The target is the bacterial ribosomal silencing factor RsfS.

Target sequence: MIGQHFDHFGSDAMVQTSPGSTVNDKMTDRTLSPKPVIRSSRDLARFCARSAAEKKCTDIIAIEISAIDGAPADWFVIATCASEQQIRAVAEYIEQQTASASVPAPRTEGWEALQWVILDYFDVVVHLMRVEARSFYKLESLWGDGLFFMLSADGRLIRQRHSH

Starting nanobody, numbered sequentially along the chain: QVQLVESGGGLVQAGGSLRLSCAASGSISSFKWLGWYRQAPGKQRELVAAIIVRGAIGYADSVKGRFTLSRDNAKNTVYLQMNSLKPEDTAVYYCNVLNSESYWGQGTQVTVSS

Computed backbone of the complex, before any changes:
């Protein structure tokens, strides 16, 4: 898996971050950003959460569930979308961004109704939900033993305690 | 269109057990959500347990360790095994499944006497 983050210069060295030999961002006729490198399921969860935020999803959370017995993945990422059009746009955007980062394509579900779309990257499962679906199914309440994270304004996962 | 029929409810003493079944008129193997809800008189319907992506099973905190959700795809049936029942578990239990649309059964009554 090779790729790099677009949003943040201060915390990392980028793309195949070799000293002095990479020109990646410069050029350019243009402002380049390095592609993010996704090396772990946490990186992928953060990447998906940030991508959802870029497309104006709200109430974005990531839940680390890898320690829960029988968990299907390491992470769930859950985001609220305001419309069917937004769900479609966000799902397509996330898939495009992860493909650019050399992440294998996810299995997907929910395209017919566009109320709850799932992008299943095996280690990370992304849930894009309309407000009504999110409040009705309360998916996150079934994983109360997990570790809950919110996405900060600068795109980091910030641990929180989720009360149910 | 899928039709769901819940069964297995009844009257049971506290500490007892019941097994609920939800039989579907069609295949359940492709549903993204197979879940049980319950509704006590005067209260909102609440989520109890569900089978989600890749067969993972989640439980509400109030039932963890006491209830077990399972399915039999060959019989198109979802089961809820309820052990160590408490009076607070008294409710109508509803099965819900989701593929492109959401489907509900008509419910089965569970009454736990003290």
């Amino acid at each position: 898996m090779i790729g790099q983050h677009f949003d943040h210069f201060g915390s990392d060295a980028m793309v195949q971050t070799s000293p002095g030999s990479t020109v990646n961002d410069k050029m350019t006729d243009r402002t380049l950003s390095p592609k993010p490198v996704i090396r772990s399921s946490r990186d992928l969860a953060r990447f998906c959460a940030r991508s959802a935020a870029e497309k104006k999803c709200t109430d974005i959370i990531a839940i680390e569930i890898s320690a829960i017995d029988g968990a299907p993945a390491d992470w769930f990422v859950i985001a609220t979308c305001a419309s069917e059009q937004q769900i479609r746009a966000v799902a397509e955007y996330i898939e495009q961004q992860t493909a650019s980062a050399s992440v294998p394509a996810p299995r997907t579900e929910g395209w017919e109704a566009l109320q709850w779309v799932i992008l299943d990257y095996f280690d990370v499962v992304v849930h894009l939900m309309r407000v009504e679906a999110r409040s009705f199914y309360k998916l996150e309440s079934l994983w109360g033993d997990g570790l809950f994270f919110m996405l900060s304004a600068d795109g980091r996962l910030i641990r929180q305690r989720h009360s149910h | 269109q899928v039709q769901l029929v819940e069964s297995g409810g009844g009257l049971v003493q506290a500490g007892g057990s019941l097994r609920l079944s939800c039989a579907a008129s069609g295949s359940i193997s492709s549903f993204k959500w197979l879940g049980w809800y319950r509704q006590a008189p005067g209260k909102q319907r609440e989520l109890v347990a569900a089978i989600i992506v890749r067969g993972a099973i989640g439980y509400a905190d109030s039932v963890k360790g006491r209830f077990t959700l399972s399915r039999d795809n060959a019989k198109n049936t979802v089961y809820l095994q309820m052990n160590s029942l408490k009076p607070e578990d008294t409710a109508v239990y509803y099965c819900n499944v989701l593929n492109s649309e959401s489907y509900w059964g008509q419910g089965t009554q569970v009454t736990v006497s003290s």

All structures and binding effects here come from computation rather than measurement.

Once L98G is introduced in CDR3, the predicted interaction between this binder and the target stays about the same. The leucine lies against the target's W116 and Y137, whereas glycine, with no side chain, loses W116 and only grazes Y137. Elsewhere, binder S100 comes to rest on target A113. That new contact may offset the loss, since stripping a hydrophobic side chain from an aromatic surface would ordinarily cost something. The starting design remains the incumbent, the best design so far.

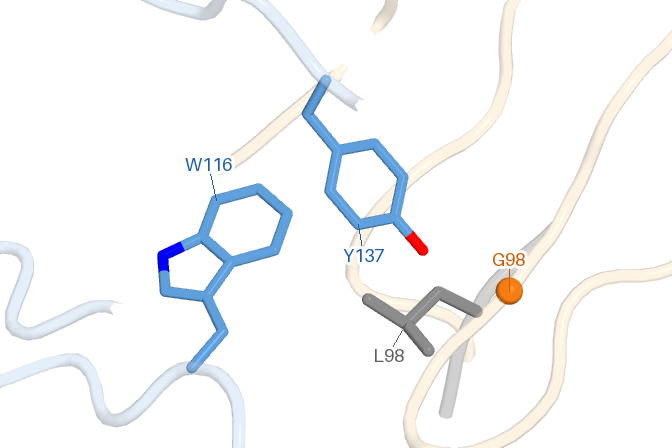
L98G beside target W116 and Y137, with the old side chain in gray, the new residue in orange and the target's residues in blue. Here and below, any dashes link polar atoms that lie close in one sampled model; some don't hold up in repeat predictions, and the text doesn't count them.

The CDR2 edit A56T in the binder leaves predicted binding essentially as it is. Alanine sits against the target's P72 and W143, and threonine keeps the same partners. The site appears to have room for a small branched side chain, but the added methyl and hydroxyl find nothing new to engage. The edit is not carried forward.

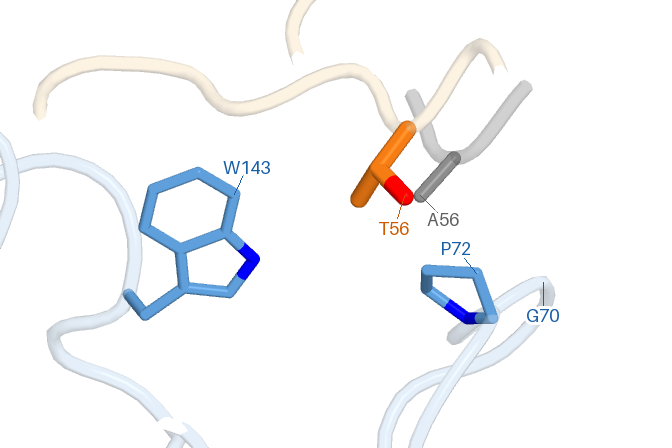
A56T with target G70, P72 and W143.

Consider K32I, in CDR1. Relative to the incumbent, the modelled affinity of this binder for the target is raised. Lysine lies across the target's strand residues W116 and I118 and forms a hydrogen bond to the W116 backbone. Isoleucine gives up that bond but retains the packing, and neighboring binder W33 now reaches target L139. A compact hydrophobic side chain plausibly suits this surface better than a flexible, charged one that must shed water to sit there. This candidate becomes the incumbent.

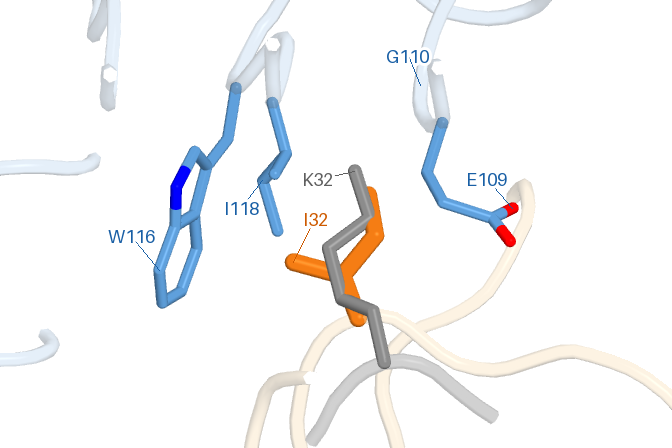
K32I with target E109, G110, W116 and I118.

In comparison to the incumbent, the candidate carrying R54L in CDR2 shows a large predicted loss of affinity. Arginine forms a salt bridge with target D120, donates hydrogen bonds to the backbone of P72 and F122, and rests against D120 and F122. Leucine only touches D120, offering a nonpolar surface to a charged group. The rest of the loop is disturbed too: binder I52 loses target L139, and binder V53 leaves target P72 and F76 for I118. The arginine's polar bonds probably both contribute directly and hold CDR2 in position, and R54 stays.

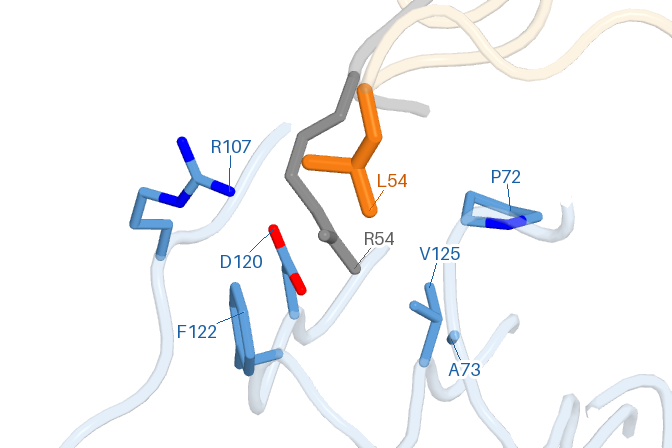
R54L with target P72, A73, R107, D120, F122 and V125.

On this prediction, R54E would make binding weaker. Glutamate cannot donate the arginine's hydrogen bonds, carries the same charge as target D120, and ends up against target V125 instead. Binder V53 again leaves target P72 and F76, this time for E109 and I118, and binder W33 loses target L139. A polar side chain alone is evidently not enough here. The contacts do not explain why reversing the charge costs less than leucine does, and the incumbent stands.

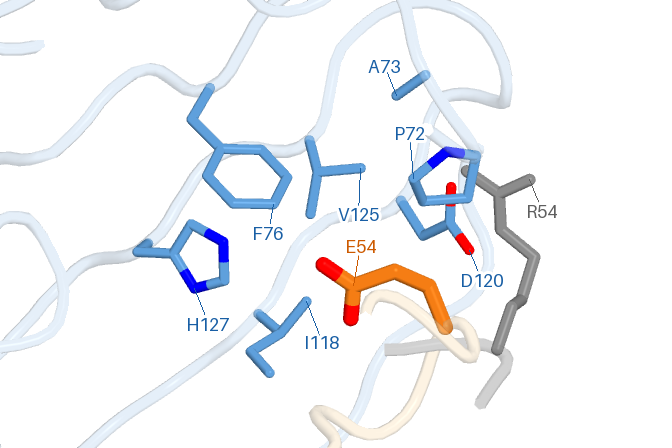
R54E with target P72, A73, F76, I118, D120, V125 and H127.

With E101Y introduced in CDR3, the computed interaction persists more or less unaltered. Neither the glutamate nor the tyrosine holds a steady contact with the target in this candidate, so the change in chemistry has little to act on. Binder W33 loses its contact with target L139 without evident penalty. The incumbent still differs from the start only by K32I.

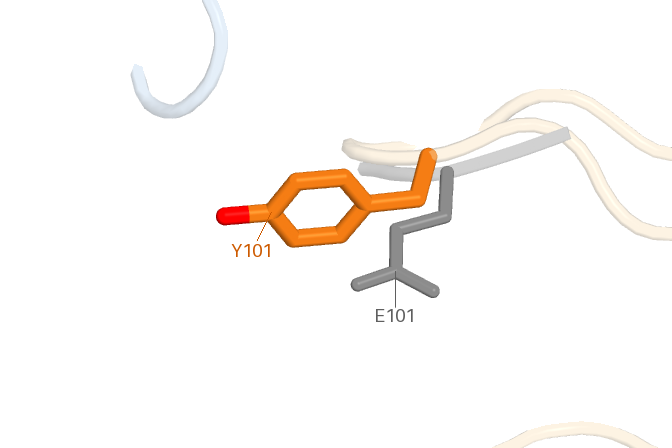
E101Y, with no target residue near enough to be drawn.

The CDR1 edit W33Y sharply weakens predicted binding to the target. Tryptophan spans the target's strand residue W116 and its helical residues Y137, L139 and L142. Tyrosine keeps W116 and Y137 but reaches neither leucine, and binder V53 comes away from target P72. The likely lesson is that being aromatic does not suffice: the broad double ring of tryptophan covers hydrophobic surface that a single ring with a polar tip does not. W33 is retained.

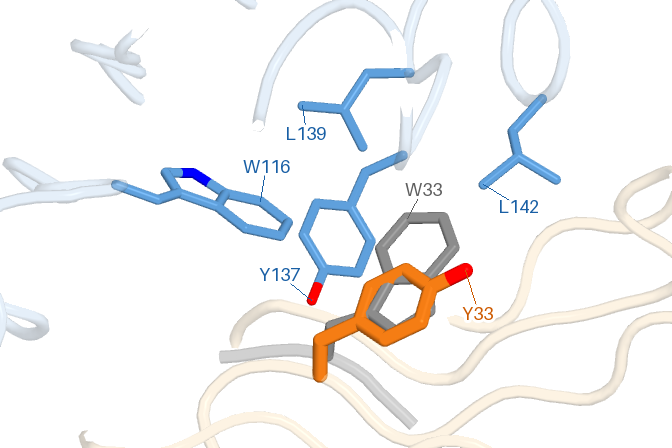
W33Y with target W116, Y137, L139 and L142.

Consider R54M, back in CDR2. The binder's expected affinity is lowered relative to the incumbent. Methionine is long and flexible like arginine, yet it merely touches target D120, with no salt bridge and no hydrogen bonds to the backbone of P72 or F122. Binder V53 once more loses target P72 and F76, picking up E109, and binder W33 loses target L139. Leucine, glutamate and methionine all displace V53 in a similar way, which suggests that the arginine's charged, hydrogen-donating tip is what seats this loop. The edit is dropped.

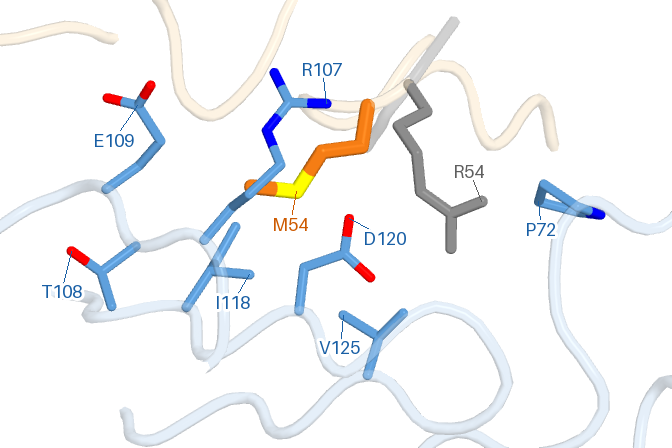
R54M with target P72, R107, T108, E109, I118, D120 and V125.

Compared with the incumbent, the binder carrying W33A in CDR1 shows a loss of modelled affinity. Like tyrosine, alanine stays in contact with target W116 and Y137 while giving up L139 and L142. Here, however, binder Y37 settles against target Y137 and binder N96 forms a hydrogen bond to it. These additions may be why the much smaller side chain costs less than tyrosine does, although they do not make up for the tryptophan. The incumbent is unchanged.

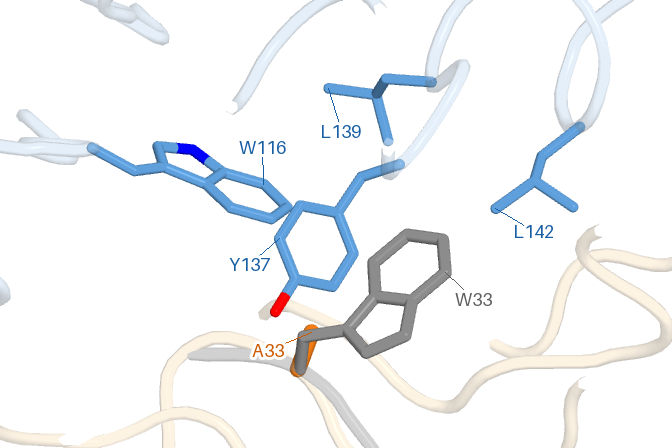
W33A with target W116, Y137, L139 and L142.

By this prediction, L98S in CDR3 would make binding much weaker. Serine stays against target Y137 and gains a hydrogen bond to it, but loses the leucine's contact with target W116, while binder I52 loses target L139. The new hydrogen bond seems a poor trade for hydrophobic packing. Size alone cannot be the explanation, because glycine is tolerated in the starting design. That candidate has K32 and gains a contact through binder S100, so the cost of losing leucine may depend on its surroundings. L98 stays.

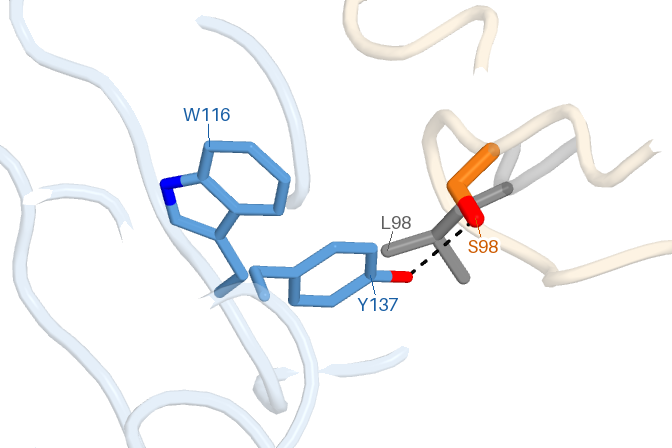
L98S with target W116 and Y137.

Once G58V is introduced in CDR2, the predicted interaction with the target strengthens. Glycine only brushes target L142, whereas valine rests on both L142 and W143, probably filling unused space against this hydrophobic helical face. Binder D61 also no longer sits close to the like-charged target D145, which may relieve some repulsion. Binder W33 and I52 both lose target L139, so that contact appears dispensable. The candidate, carrying K32I and G58V, is the new incumbent.

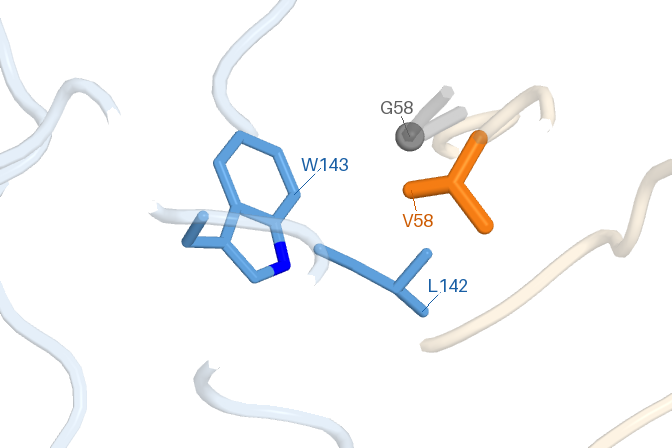
G58V with target L142 and W143.

The CDR3 edit S100T leaves computed binding about where it is. Serine lies against E112 in a target loop, and threonine does the same. Both are small and carry a hydroxyl, and the extra methyl group finds no additional partner. The incumbent keeps its serine.

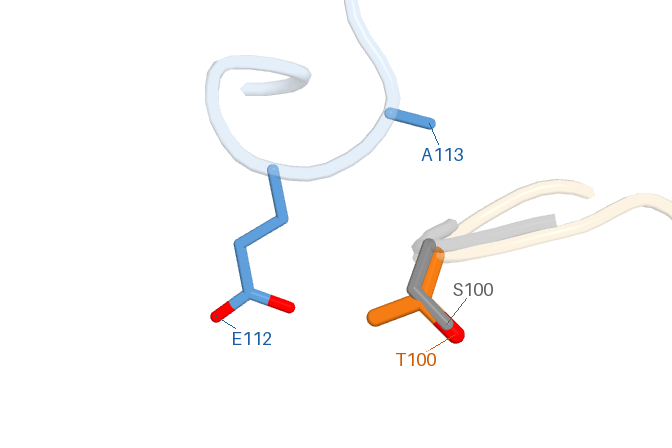
S100T with target E112 and A113.

Consider V53L, in CDR2. Against the incumbent, predicted affinity is greatly lowered. Valine nestles among target P72, F76, D120 and V125. Leucine keeps P72, F76 and V125 but exchanges D120 for I118, and neighboring binder R54 stops packing against target D120. The longer side chain may crowd the site and nudge the arginine from its preferred position, although such modest changes do not fully account for so large a drop. The edit is not kept.

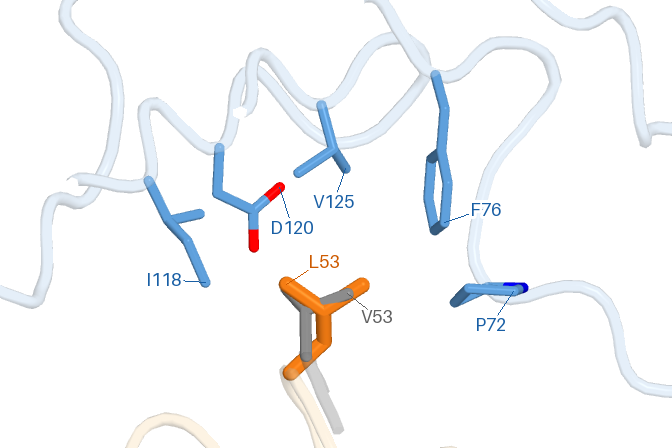
V53L with target P72, F76, I118, D120 and V125.

In comparison to the incumbent, which now has K32I and G58V, a candidate carrying L98G shows a large loss of predicted affinity. As in the starting design, glycine abandons target W116 and scarcely meets Y137. This time no new contact compensates, and binder S30 loses its hydrogen bond to target E109. Both costly replacements of L98 occur in binders with I32, which also lies on target W116, so the isoleucine and leucine may support each other there. That remains an inference, but the earlier tolerance of glycine clearly does not transfer, and L98 is retained.

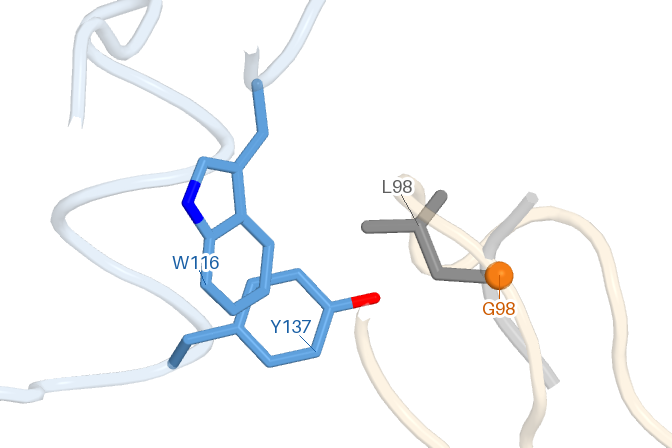
L98G with target W116 and Y137.

On this prediction, S102P in CDR3 would make binding no different to speak of. Serine makes only glancing contact with target Y137, and so does proline. The loop appears to accept the more rigid backbone without bringing anything closer to the target. The incumbent stands.

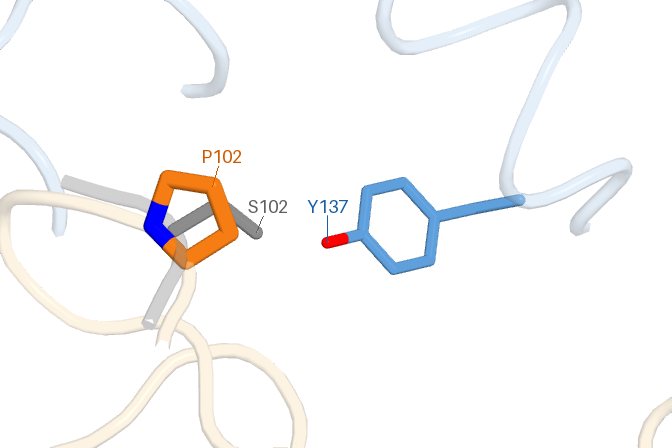
S102P with target Y137.

Once E101Y is introduced into CDR3 of the incumbent with K32I and G58V, the modelled interaction strengthens. Glutamate has no steady partner, but tyrosine now lies against target A113. Binder S100 gains packing on target G110 and a hydrogen bond to its backbone, and binder N96 forms a hydrogen bond to target Y137. The ring probably helps CDR3 settle against the target loop, and removing a negative charge near target E112 may also help. The same edit is neutral without G58V, though the contacts do not show how that CDR2 change enables it. E101Y is carried forward.

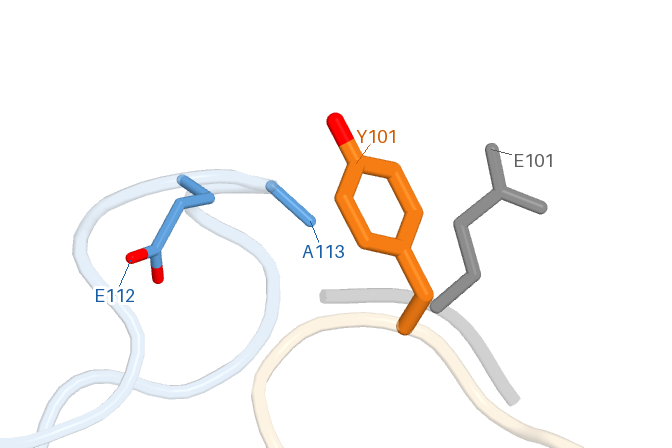
E101Y with target E112 and A113.

The best design overall combines K32I, G58V and E101Y. It is predicted to bind far better than the start, and its interface is modelled with confidence.

Final sequence: QVQLVESGGGLVQAGGSLRLSCAASGSISSFIWLGWYRQAPGKQRELVAAIIVRGAIVYADSVKGRFTLSRDNAKNTVYLQMNSLKPEDTAVYYCNVLNSYSYWGQGTQVTVSS

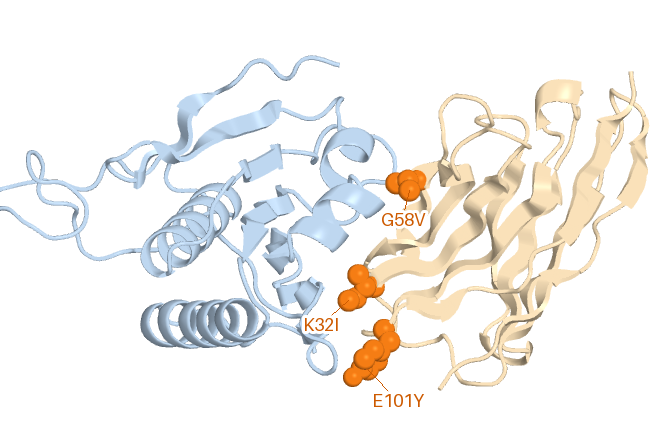
The final complex, with the target in pale blue, the binder in pale orange and the side chains that differ from the start as orange spheres.

The predictions favor a binder that covers the target's hydrophobic strand and helix surfaces with closely fitted side chains. Tryptophan at binder position 33 spans target W116, Y137 and L142, flanked by isoleucine at 32 on W116 and I118 and leucine at 98 on W116 and Y137. Valine at binder position 58 adds coverage of target L142 and W143. Binder Y37, L47, I52 and W104 also meet this hydrophobic surface, but their preferences are untested.

CDR2 is favored with a short, branched valine at 53 against target P72, F76 and V125, followed by arginine at 54 to pair with target D120 and bond to the nearby backbone. In CDR3, the predictions favor tyrosine at 101 against target A113 once V58 is present, alongside a small hydroxyl-bearing residue at 100 against the target loop around E112. Binder positions 56 and 102 tolerate the modest changes tried but gain nothing from them.

The predictions argue against replacing binder R54, shrinking W33, lengthening V53, or cutting back L98 in a binder that carries I32. They also caution that an edit that is neutral in one design can help or harm in another, so it needs checking again after the interface changes.